# A nanobody against a LuxR-related regulator

The target was a LuxR C-terminal-related transcriptional regulator from Pseudoalteromonas fenneropenaei, possibly a single domain of it.

Target sequence: MKYRMVHRNVGNEEARMHSIRNRLSKRECDVFRFLLSGYSYQGIAERLFITKNTVKFHASNIYKKLNVLNRIELAAQYLPLINIDIQTIEESKVK

Starting nanobody sequence: QVQLVESGGGLVQAGGSLRLSCAASGFTFSNYIIYWYRQAPGKEREWVAAILSGSGSTRYADSVKGRFTISRDNAKNTVYLQMNSLKPEDTAVYYCNVVVLTDDGALRSYWGQGTQVTVSA

Predicted starting complex, target first:
């Protein structure tokens, strides 16, 4: 499975991403990127070689640290900043 | 089957106004976001505005703040983009996009077909 992150190296975007990285742990940053890319919790767990419950735990901590209530609020606040097209990322169904 | 239908586009002179509509149907999710995006020929699609279904909170790209207003009519399941003080740079196809949260925690994204806005000098 392949996903694409479109990087736009404008000063404001770099500063915003730097602030996010400073507020989150390294593992939380990995989970944050997958959350915005639209992967299911199970899809994230498979890609990071952790359990679904561990993904949910990291996601909960991300929401608290970034002052959002849930994944929809996270997307509303941060998805426009990163310019990710969810439709371009294939969610693999394991069969 | 989520369906999004944009309307209200057209040709307008600079300084004019248009109101775009996005009629949404086919979903029952309690938490979703509706975005407006636009794409000019030869350019990447860019975000314009967003509204959350629950709180009604709105957000705007810097290029449109103070000129564009996103709003919704829950009874009609319709989102609007009021565009004032239009500039030739606002010329683009405007797309409505809904992002929903699935039961398994994934995000699903659905797009309308777009409505053309042309702003002449």

The starting binder laid CDR1, CDR2 and framework Trp47 against the target's helical face, between Ile72 and Pro80. CDR3 reached target Arg71 and the loops carrying Gly38 and Ile86. Nanobody numbering is sequential along the chain.

All structures and changes in binding described here were computed, not measured. Each mutant was built from, and compared with, the best design so far, called the reference.

## Target Arg71 and the helical face

The first change was G105E in CDR3, where glycine hydrogen-bonded through its backbone to target Arg71. The interface was predicted to be more stable, and this mutant became the reference. The pose shifted, and Glu105 kept the bond while packing on target Tyr41. Its side chain probably supplied surface that glycine lacked, with a charge suited to the basic surroundings.

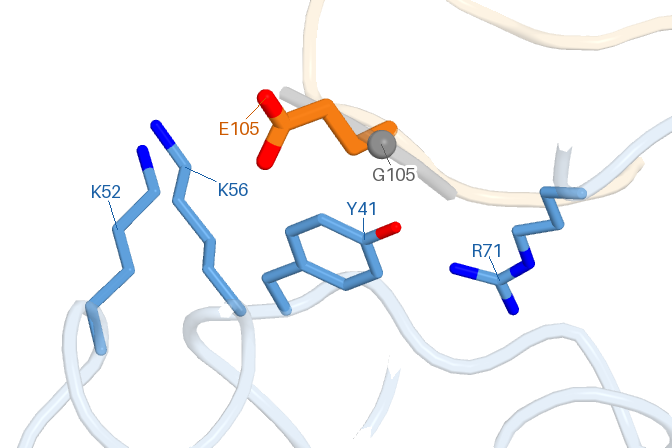
G105E near target Tyr41, Lys52, Lys56 and Arg71, with the old side chain gray, the new one orange and target residues blue. In every panel, a dashed line is a polar contact in that particular model; the text follows the consensus of the predictions, so the two can differ.

I33V and L101W came together. Binder Ile33 packed on target Ile72, Ala75 and Ala76, and binder Leu101 on target Arg71. Predicted affinity fell sharply, and the mutant could not be placed reliably. The large indole may have crowded the helix, although neither change was tested alone.

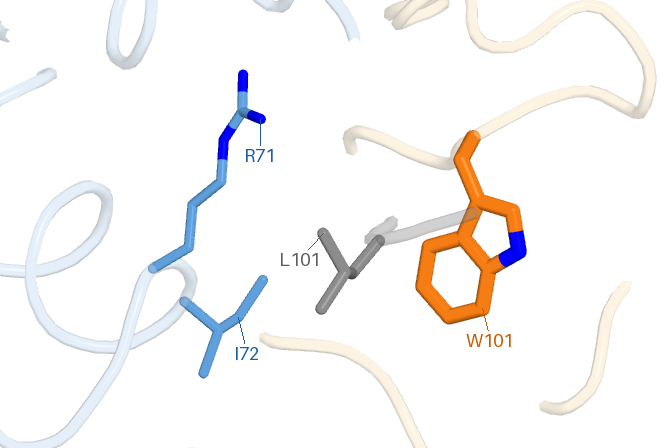
L101W, laid onto the earlier pose, beside target Arg71 and Ile72.

I33M, at the same helix contact, was paired with E105G, which removed the side chain touching target Tyr41. Predicted affinity trailed the reference badly, and no dependable pose emerged. Reversing the earlier gain probably contributed, and the longer methionine may have fitted poorly against the target's alanines.

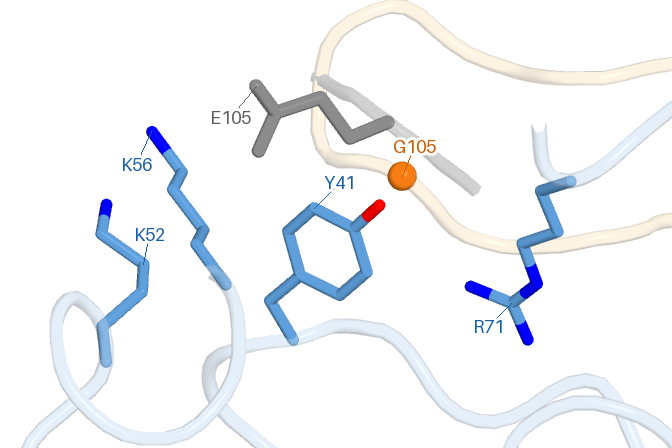
E105G with target Tyr41, Lys52, Lys56 and Arg71.

R59L replaced a CDR2 arginine that packed on target Gln77. The mutant was expected to match the reference, which was retained. Leucine touched both Ala76 and Gln77 of the target, suggesting that this contact did not need a positive charge.

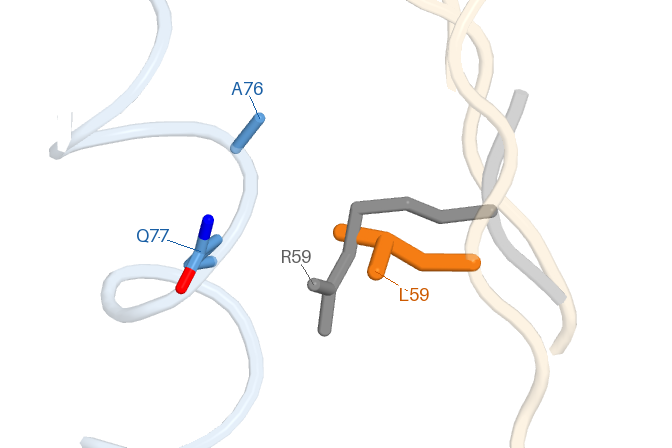
R59L beside target Ala76 and Gln77.

E105L exchanged the glutamate lying against target Tyr41 for a hydrophobic residue. The modelled interface was much less stable. The pose shifted, and leucine kept the backbone bond to target Arg71 but lost the tyrosine contact. Glutamate's advantage therefore seemed to involve its charge or shape, beyond simple bulk.

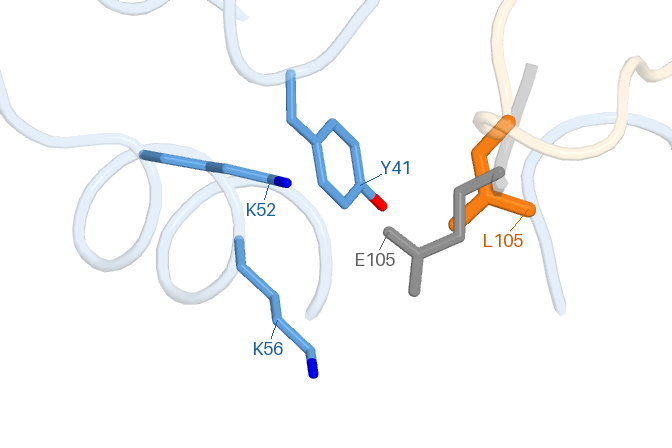
E105L with target Tyr41, Lys52 and Lys56.

## CDR3 and the target's loops

R108W and S109E altered adjacent CDR3 residues. Arg108 sat near the like charge of target Lys93, and Ser109 packed on target Ile86. Predicted affinity held, and the reference stayed. In a shifted pose, Trp108 packed on target Lys2, Tyr3 and Arg4. Glu109 formed a backbone hydrogen bond with target Tyr3, touched Met5 and made a salt bridge with Arg8. Binder Tyr37 gained target Ile84 while binder Val99 lost target Ile86, so gains and losses apparently cancelled.

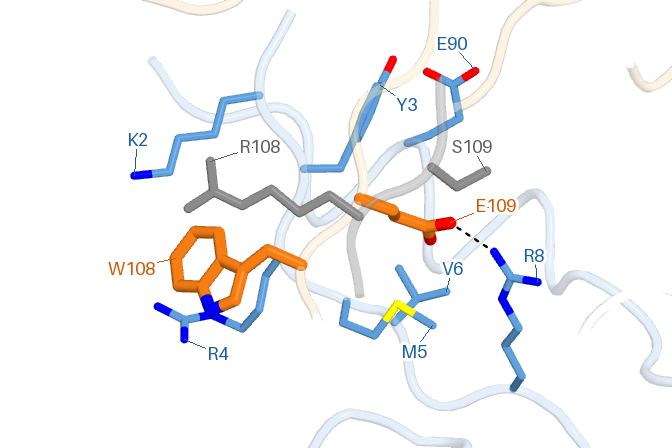
S109E and R108W with target Lys2 through Val6, Arg8 and Glu90.

Y32R was combined with D104N. Binder Tyr32 only grazed target Ile72, whereas binder Asp104 formed a salt bridge with target Lys93. Computed affinity trailed that of the reference. Arg32 remained peripheral and Asn104 merely brushed target Ser40 and Tyr41, although binder Leu101 gained target Ile72. Both changes made the binder more positive, which may have been unfavorable near the target's basic residues.

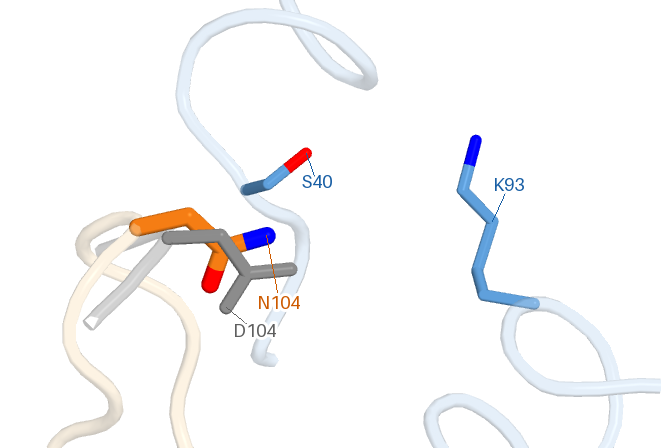
D104N with target Ser40 and Lys93.

Y35W and S109R followed. Binder Tyr35 hydrogen-bonded to the backbone of target Ala75 and packed on Leu79 and Pro80, while binder Ser109 touched target Ile86. The reference was predicted to be by far the better binder, and the mutant found no convincing pose. Both replacements were larger, and either could have crowded the interface.

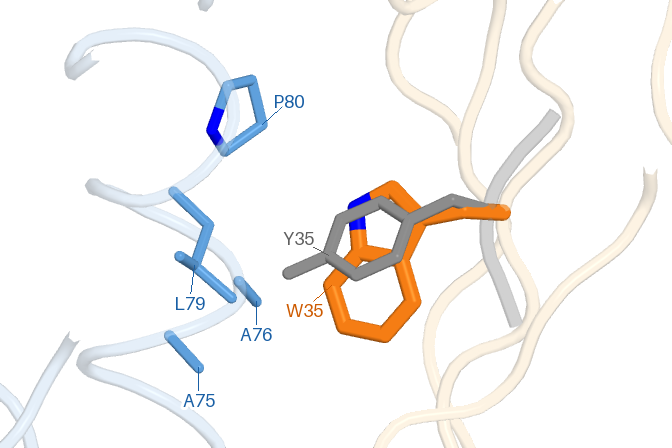
Y35W with target Ala75, Ala76, Leu79 and Pro80.

D104Y and S109L replaced the partners of target Lys93 and Ile86, respectively. The predicted interface was much less stable. The pose shifted, leaving Tyr104 in slight contact with target Ser40 and Tyr41, and Leu109 on target Met5. Binder Leu101 gained target Ile72, but binder Val99 lost target Ile86. The missing negative charge or the rearranged loop contacts could have been responsible.

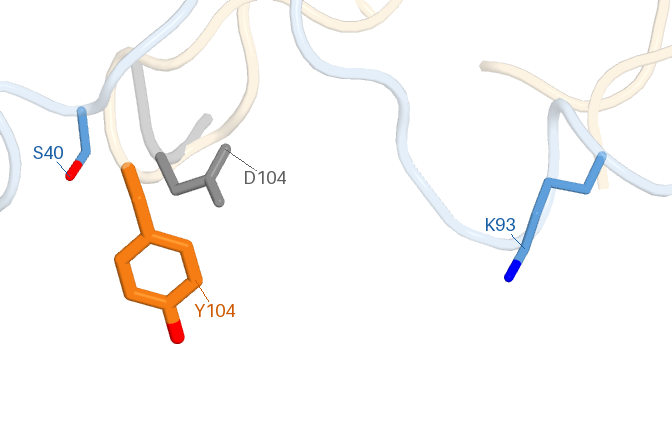
D104Y with target Ser40 and Lys93.

R59Y was paired with L107V. Binder Arg59 touched target Gln77, while binder Leu107 packed on target Gly38 and Arg71 and shared a backbone hydrogen bond with that glycine. Predicted affinity fell, and the binder adopted a different pose. Tyr59 bonded to the backbone of target Ala76 and packed on Ala76, Leu79 and Pro80. Val107 touched target Tyr41 and Arg71 but left Gly38. Losing that anchor plausibly mattered, although the tyrosine could also have moved the binder.

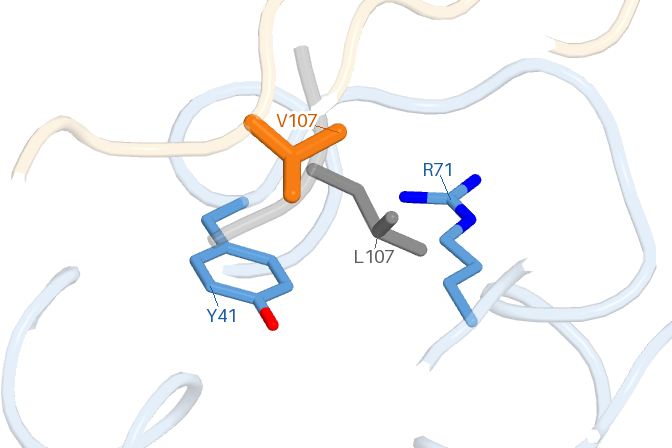
L107V, with the old binder laid onto the new pose, beside target Tyr41 and Arg71.

## The rim and the central patch

Y32M changed the CDR1 tyrosine that grazed target Ile72. Predicted affinity equalled that of the reference, which was kept. Methionine made no persistent target contact, so this position probably contributed little packing.

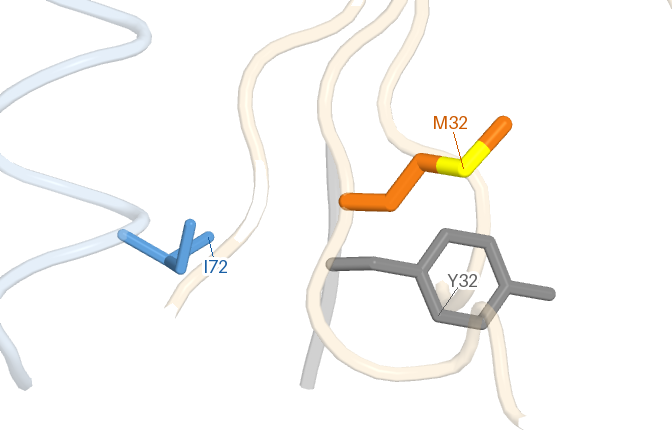
Y32M near target Ile72.

D104E lengthened the acidic side chain paired with target Lys93. The mutant was expected to bind as well as the reference and was not carried forward. Glu104 lost the salt bridge and only brushed target Ser40 and Tyr41. That particular bridge thus appeared dispensable, although retaining a negative charge may have helped.

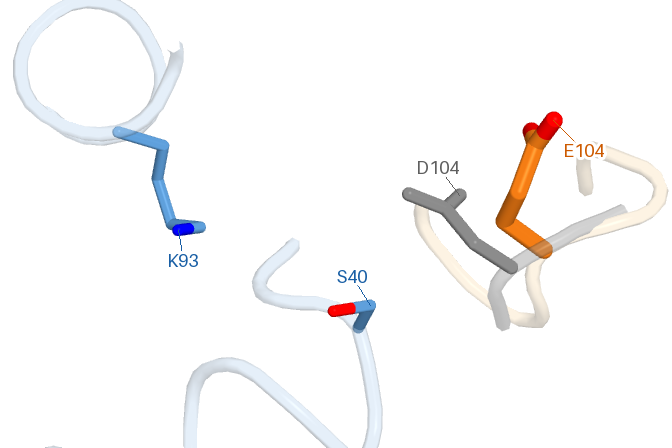
D104E with target Ser40 and Lys93.

Y110K replaced a tyrosine at the base of CDR3 that scarcely touched target Gln87. The interface was predicted to be more stable, and the mutant became the reference. Lys110 itself only skimmed target Thr88 and Ile89. However, binder Val2 and Val100 now packed on target Ile89, and binder Arg45 formed a salt bridge with target Asp85. The benefit was probably indirect, with a flexible, positive side chain letting this acidic target segment settle closer.

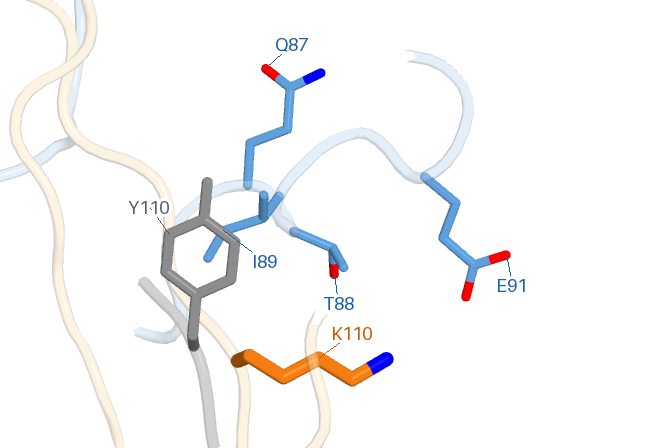
Y110K with target Gln87, Thr88, Ile89 and Glu91.

I33V was next combined with Y35F. Binder Ile33 packed on target Ile72, Ala75 and Ala76. Binder Tyr35 bonded to the backbone of target Ala75 and packed on Ala76, Leu79 and Pro80. Predicted affinity rose, and both changes entered the reference. Neither new residue contacted target Ala75, but the other packing persisted, and binder Val99 gained target Leu79. Trimming a methyl and a hydroxyl may have let the nonpolar surfaces fit better, though the credit could not be divided. Valine's tolerance here also pointed toward L101W as the problem in the earlier pair.

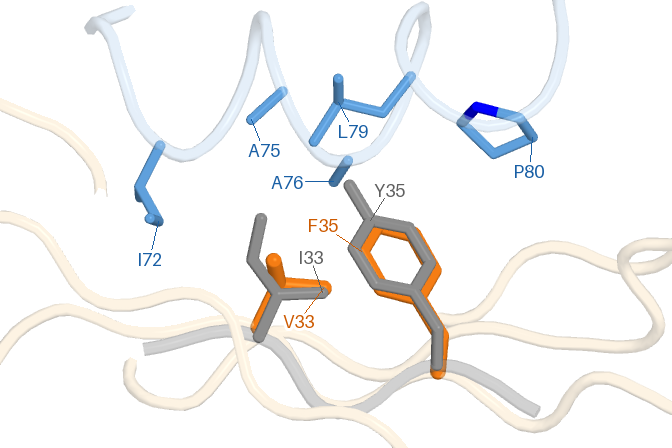
Y35F and I33V with target Ile72, Ala75, Ala76, Leu79 and Pro80.

R59L was tried again in this background, where arginine still packed on target Gln77. Computed affinity equalled that of the reference, so arginine stayed. Leucine again added contact with target Ala76, evidently to little effect.

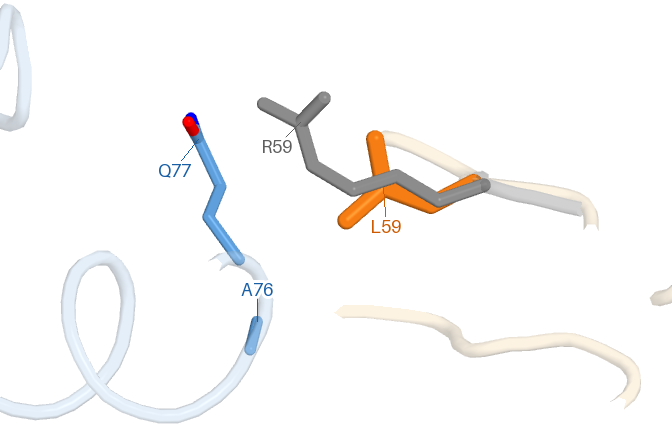
R59L in the updated binder, beside target Ala76 and Gln77.

A106S added a hydroxyl to the CDR3 residue packed on target Ser40. The mutant was predicted to match the reference and was set aside. Serine kept that contact, while binder Arg108 lost a hydrogen bond to the backbone of target Gly38. Either small residue seemed to fit.

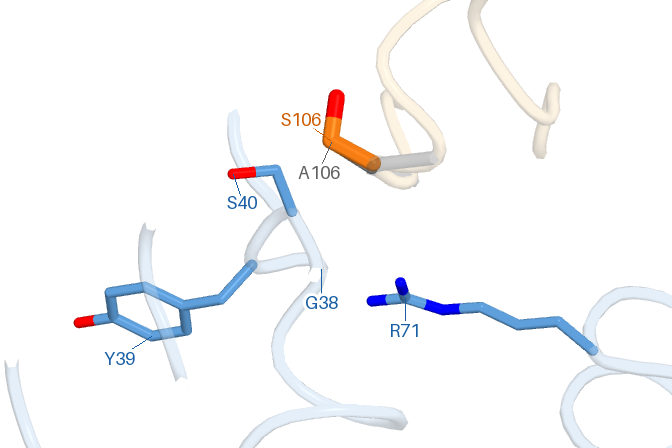
A106S with target Gly38, Tyr39, Ser40 and Arg71.

## The whole interface

The best design carried G105E, Y110K, I33V and Y35F. It had a confidently modelled interface and was predicted to bind far better than the starting nanobody.

Final sequence: QVQLVESGGGLVQAGGSLRLSCAASGFTFSNYVIFWYRQAPGKEREWVAAILSGSGSTRYADSVKGRFTISRDNAKNTVYLQMNSLKPEDTAVYYCNVVVLTDDEALRSKWGQGTQVTVSA

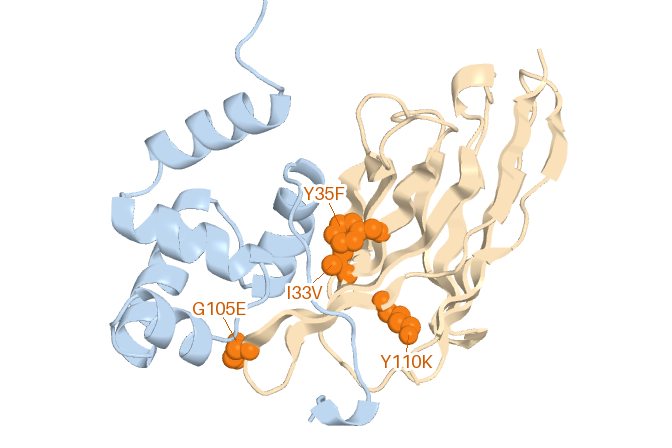
The final complex, with the target pale blue, the binder pale orange and side chains that differ from the start as orange spheres.

The predictions favored compact nonpolar packing on the target's helical face from Ile72 to Pro80, supplied by binder Val33, Phe35, Trp47, Leu52, Val99 and Leu101. In CDR3, they favored glutamate at 105 against target Tyr41 and Arg71, a small residue at 106, and Leu107 bonded to the backbone of target Gly38. Lysine at 110 accompanied closer packing on target Ile89, with binder Ser109 making backbone bonds to target Gln87 and Ile89.

Binder position 32 tolerated methionine, 59 leucine and 104 either acidic residue. The clearest change to avoid was leucine at 105. Paired changes also cautioned, less certainly, against methionine at 33, tryptophan at 35 or 101, an uncharged residue at 104, valine at 107, and arginine or leucine at 109.